User: The target is the Defective in cullin neddylation protein from Sordariomycetes.

Target sequence: MFNSLRGRSSPTAHTAEDASTNKDKGESEDDSIGVESIDQYTRLLGVNMYNFEFFVLCEILQPGTLGQISRKEFVNGWKNQTRSPGVPLEPSMDEHKKFIRSRIQQLPRDPVLFKKVYRQTFMSGKESHQKAIPKEVAITFWDELFSPTLRPWKTAKVDWLDAWERYLADNWKRSVNKDMWNQTLEFAIKTMEDETLSFWTENQAWPGVIDDFVVWCREEGVVASPKKNADGMEVDE

Starting nanobody, numbered sequentially: QLQLVESGGGLVQAGGSMRLSCAASRNVPKYLLGWHRQAPGKQRELVAKIKLTMAVYADSVKGRFTISRDNTKNTVYLQMNSLKVEDTAVYYCAADRTSRNILYWGQGTQVTVSS

Every structure and change in binding discussed here is a computational prediction, not an observation.

The binder's Leu32, in CDR1, rests against the target's Tyr50. Is L32W an upgrade?

Expert: No, it is predicted to be a large downgrade, so the starting design remains the parent. The variant has no reliable bound pose. The bulky indole may not fit beside Tyr50.

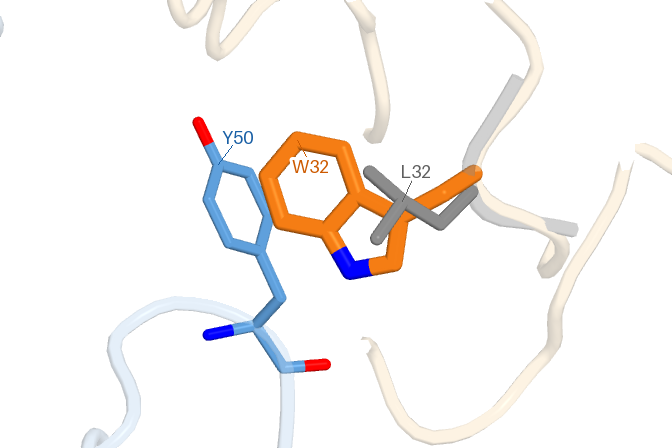
L32W is laid onto the parent's pose beside target Tyr50, with the old side chain gray, the new one orange and the target blue. Only one of the repeated predictions is pictured each time, with dashes for its possible hydrogen bonds; the text goes by what most predictions agree on, which may be fewer bonds.

User: In CDR2, binder Leu52 touches Val137, Thr140 and Phe141 on a target helix. Does L52N leave binding intact?

Expert: No, it severely impairs predicted binding, and Leu52 stays. No convincing complex emerges, probably because a shorter, polar amide suits this largely hydrophobic patch poorly.

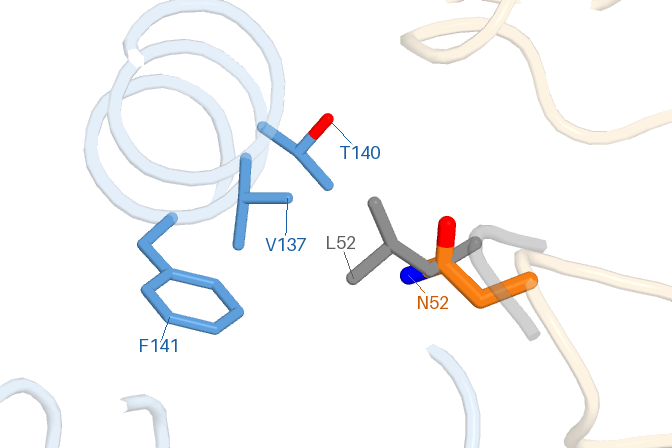
L52N is shown with target Val137, Thr140 and Phe141.

User: Binder Met54, also in CDR2, lies against the target's Val35, Met49 and Phe54. Is M54L a gain-of-affinity replacement?

Expert: Yes, computed affinity improves greatly, and this variant becomes the parent. Leu54 keeps those contacts, reaches target Leu66 and makes a backbone hydrogen bond to target Tyr50. Leucine is less flexible than methionine and may fill this hydrophobic site more snugly.

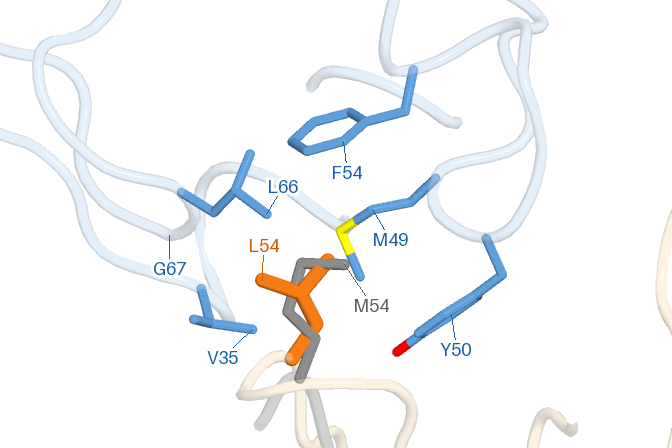
M54L is shown among target Val35, Met49, Tyr50, Phe54 and Leu66.

User: With the binder's new Leu54 in that hydrophobic cluster, is the effect of L54V on affinity positive, negative or null?

Expert: Strongly negative in the prediction, so Leu54 is kept. The variant cannot be placed with confidence. Valine is shorter and branches next to the backbone, so it probably cannot fill the same space.

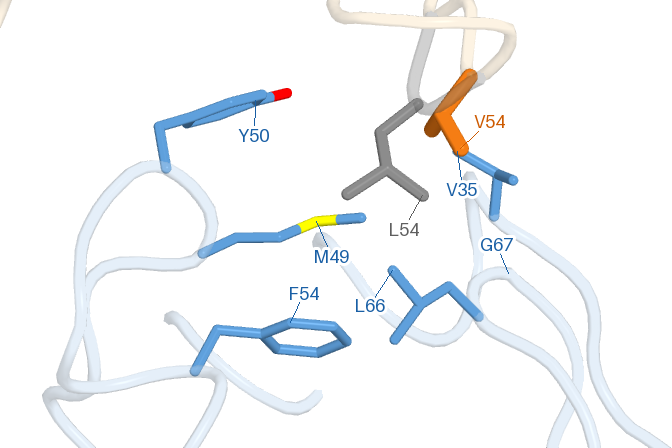
L54V is shown among target Val35, Met49, Tyr50, Phe54 and Leu66.

User: In CDR3, binder Arg100 forms a salt bridge with target Asp143 and touches Pro148. How does R100G compare with the parent in affinity?

Expert: It matches the parent closely in predicted affinity and is not carried forward. Gly100 makes no lasting contact, and binder Thr98 loses its hydrogen bond to the backbone of target Tyr50. Arg100 seems to add little overall, perhaps because water competes for its charged group.

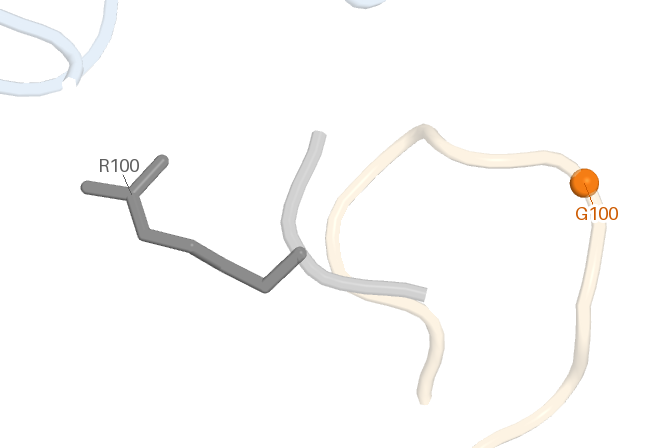
R100G is shown with the parent laid onto the variant's pose and no target residue near enough to draw.

User: Binder Val56, in CDR2, sits against target Asp39. Does V56K lose or gain affinity relative to the parent?

Expert: It loses a great deal of predicted affinity, and Val56 stays. There is no trustworthy pose to inspect. Although lysine could in principle pair with Asp39, the site may lack room for a long side chain.

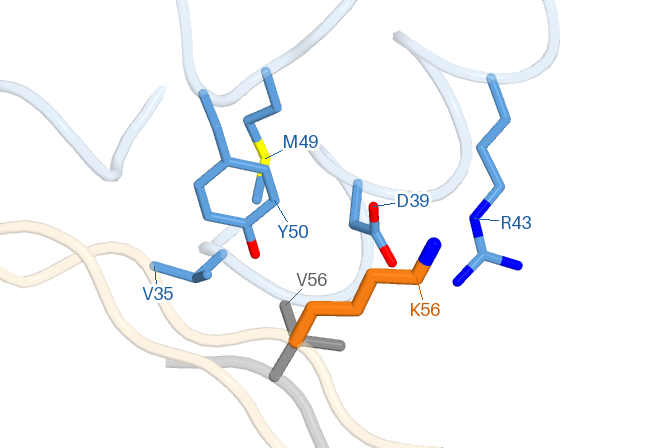
V56K is shown near target Asp39, Arg43 and Tyr50.

User: Back at binder Leu52, which contacts target Val137, Thr140 and Phe141, is L52V an upgrade?

Expert: No, it is modelled as a steep downgrade and is dropped. Val52 still touches Val137 and Thr140 but misses Phe141, and binder Leu54 loses its backbone hydrogen bond to target Tyr50. Together with L52N, this suggests the position needs both hydrophobicity and reach.

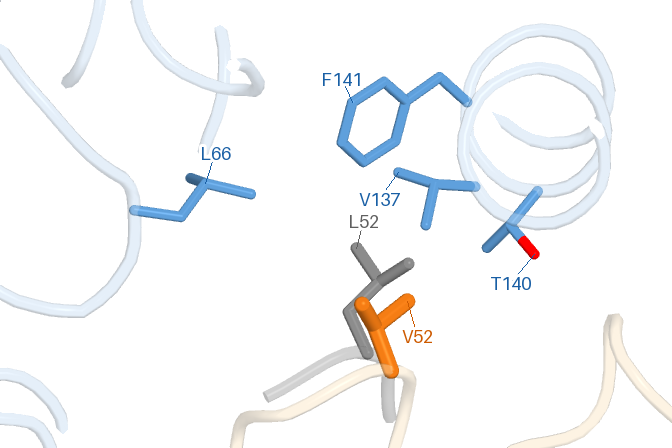
L52V is shown with target Leu66, Val137, Thr140 and Phe141.

User: Binder Val56 still rests on target Asp39. Does V56Y leave binding intact?

Expert: No, it is expected to impair binding badly, so the parent stands. Tyr56 contacts target Asp39, Arg43 and Tyr50, with a backbone hydrogen bond to Tyr50. However, binder Lys62 now lies near the like-charged Arg43, and binder Thr98 loses its bond to the Tyr50 backbone. As with lysine, the extra bulk may shift the binder, costing more than the added contacts return.

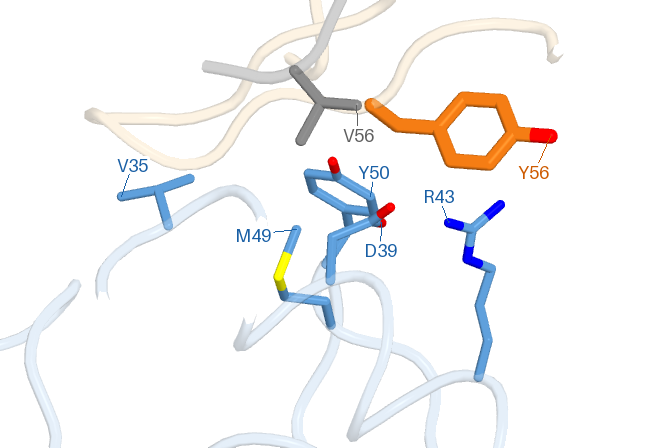
V56Y is shown near target Asp39, Arg43 and Tyr50.

User: Binder Lys49, in CDR2, leans on target Tyr50. Is K49L a gain-of-affinity replacement?

Expert: No, it sharply reduces computed affinity, and Lys49 is retained. The variant's placement is uncertain, and the parent's contact with Tyr50 does not by itself explain so large a loss.

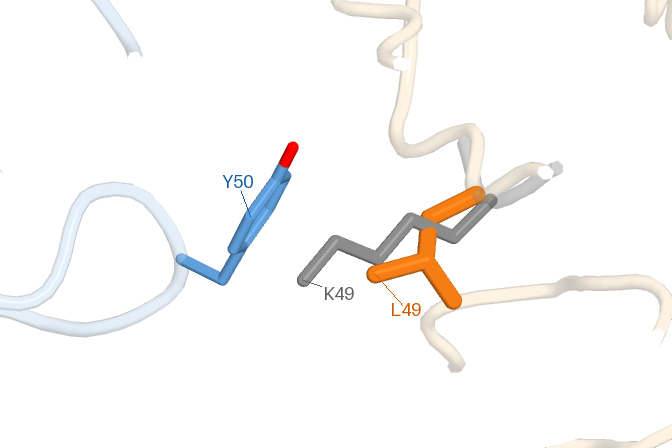
K49L is shown beside target Tyr50.

User: In the parent's CDR3, Ser99 nestles against target Glu144 and Ser147. Is the effect of S99H positive, negative or null?

Expert: The predicted effect on affinity is strongly negative, so Ser99 stays. No dependable pose results. A histidine ring may be too large for the space serine occupies.

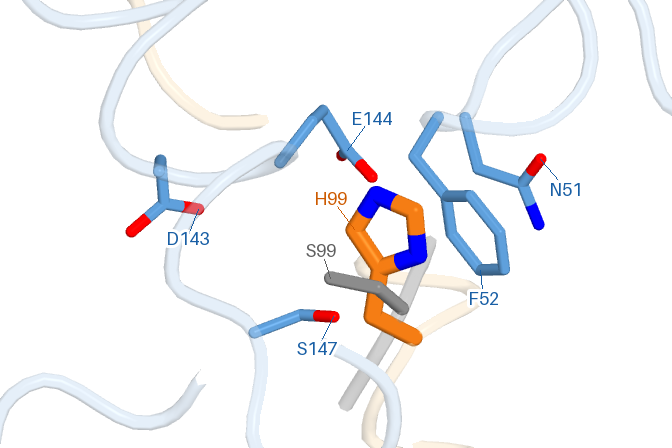
S99H is laid onto the parent's pose near target Asn51, Phe52, Asp143, Glu144 and Ser147.

User: Returning to binder Leu32 and its contact with target Tyr50, how does L32F compare with the parent?

Expert: It falls far short in predicted affinity and is set aside. Like the tryptophan variant, it has no well-defined pose, which suggests that aromatic rings here crowd Tyr50 instead of stacking with it.

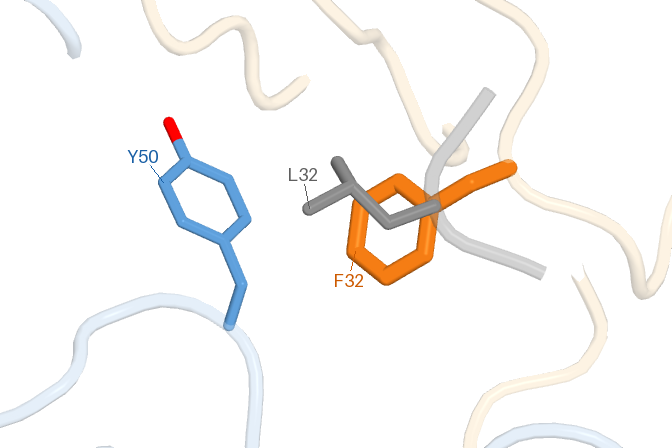
L32F is shown beside target Tyr50.

User: At binder Ser99, next to target Glu144 and Ser147, does S99K lose or gain affinity?

Expert: It loses heavily in modelled affinity, leaving the parent unchanged. No credible complex forms despite the nearby acidic residues. Taken with S99H, this hints that small size matters more here than complementary charge.

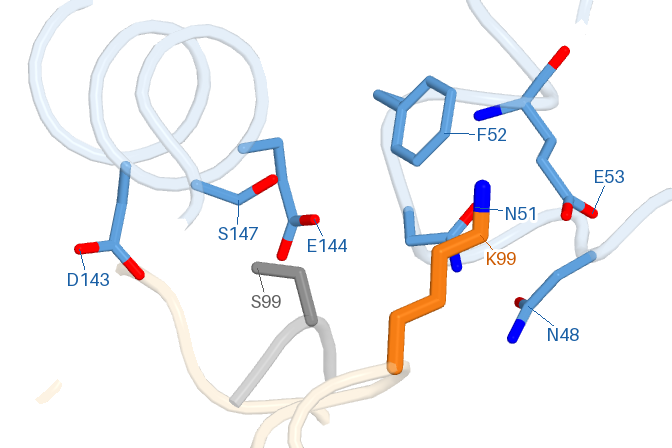
S99K is laid onto the parent's pose near target Asn51, Glu53, Asp143, Glu144 and Ser147.

User: Binder Lys51, in CDR2, touches target Tyr50 and Thr140, hydrogen-bonds to the Tyr50 backbone and forms a salt bridge with Glu144. Is K51R an upgrade?

Expert: No, the prediction is a major downgrade, and Lys51 stays. Arg51 preserves all those interactions and also presses against Glu144, but binder Leu54 loses contact with target Phe54. The broader guanidinium group may nudge the loop out of place, though the contacts explain the size of the loss only partly.

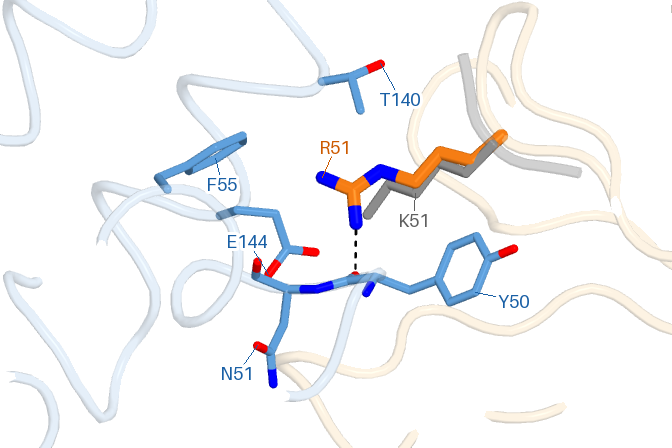
K51R is shown with target Tyr50, Asn51, Phe55, Thr140 and Glu144.

User: Binder Thr53, in CDR2, only grazes target Val35. Does T53V leave binding intact?

Expert: No, predicted binding is much weaker, so Thr53 is kept. The variant has no settled pose, and such a faint contact does not account for that. Valine is similar in shape but lacks the hydroxyl, which might support the loop's conformation.

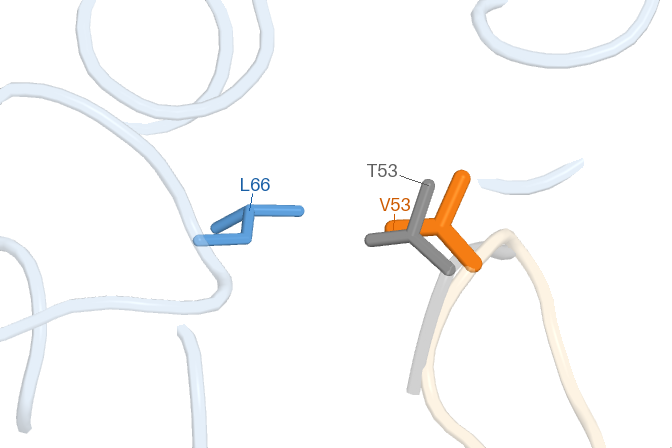
T53V is shown near target Leu66.

User: Binder Lys51 links target Tyr50, Thr140 and Glu144. Is K51V a gain-of-affinity replacement?

Expert: No, it greatly reduces expected affinity and is not adopted. No reliable pose is available, but valine's side chain can supply neither the salt bridge nor the hydrogen bond. Since arginine also fares poorly, the site probably needs lysine's slim shape as well as its charge.

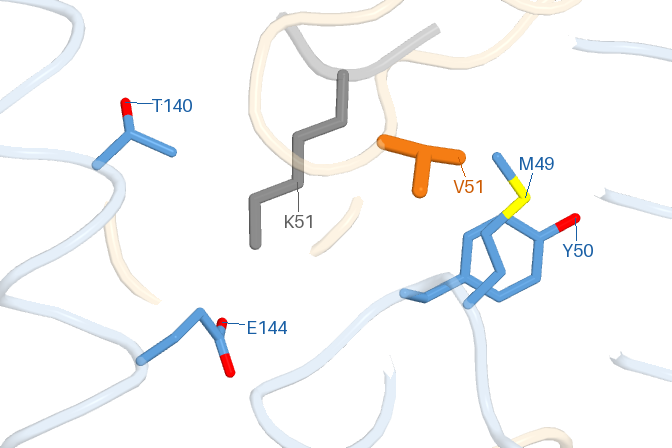
K51V is shown with target Met49, Tyr50, Thr140 and Glu144.

User: In CDR1, binder Pro29 touches target Glu136 and makes a backbone hydrogen bond to Thr140. Does P29V lose or gain affinity?

Expert: It gains predicted affinity and becomes the parent. Val29 makes the same contacts, so they do not explain the gain. Removing proline's ring constraint may let the loop settle more comfortably.

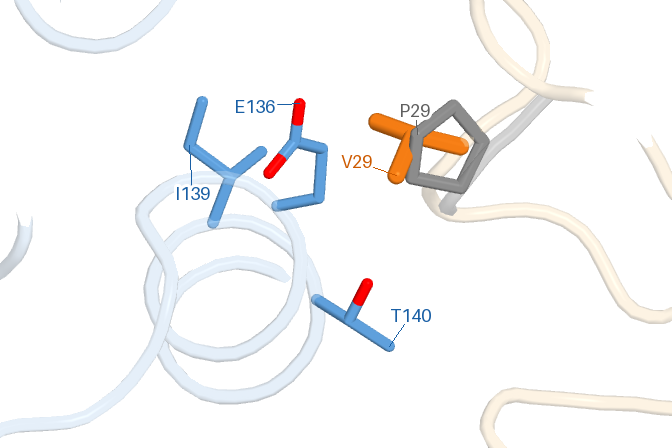
P29V is shown with target Glu136, Ile139 and Thr140.

User: Which design is best overall?

Expert: The variant carrying M54L and P29V, which is predicted to bind far better than the starting nanobody.

Its sequence: QLQLVESGGGLVQAGGSMRLSCAASRNVVKYLLGWHRQAPGKQRELVAKIKLTLAVYADSVKGRFTISRDNTKNTVYLQMNSLKVEDTAVYYCAADRTSRNILYWGQGTQVTVSS

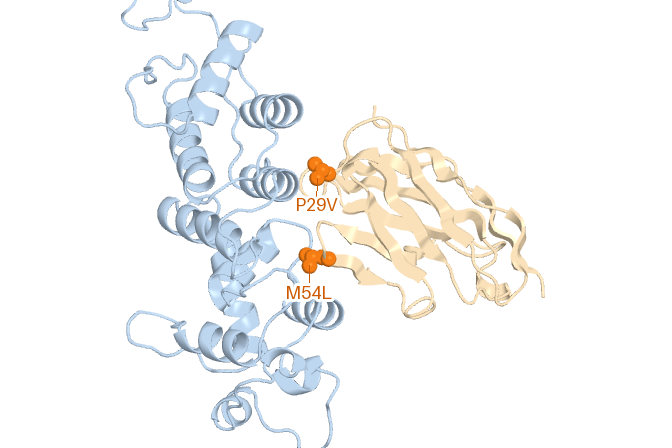
The final complex shows the target in pale blue and the binder in pale orange, with the P29V and M54L side chains as orange spheres.

User: What does this target want from a binder?

Expert: The predictions favor a closely fitted CDR2. Binder Leu52 reaches target Val137, Thr140 and Phe141, while binder Leu54 sits against target Val35, Met49, Tyr50 and Phe54. Both sites prefer leucine to the shorter valine. Binder Lys51 ties the target's Tyr50 backbone to Glu144, and even arginine is a poor substitute.

Around this core, the predictions favor keeping the binder's Leu32 and Lys49 against target Tyr50, along with its compact Thr53, Val56 and Ser99, and they prefer valine to proline at position 29. Binder Lys30 and Arg97 pair with target Glu165 and Asp143, though no variant tests them, while binder Arg100 appears dispensable.

The changes to avoid in the binder are aromatic rings at 32, larger side chains at 56 and 99, shorter ones at 52 and 54, and branched hydrophobic replacements at 49, 51 and 53. Fit appears to matter more for predicted binding than added contacts or charges.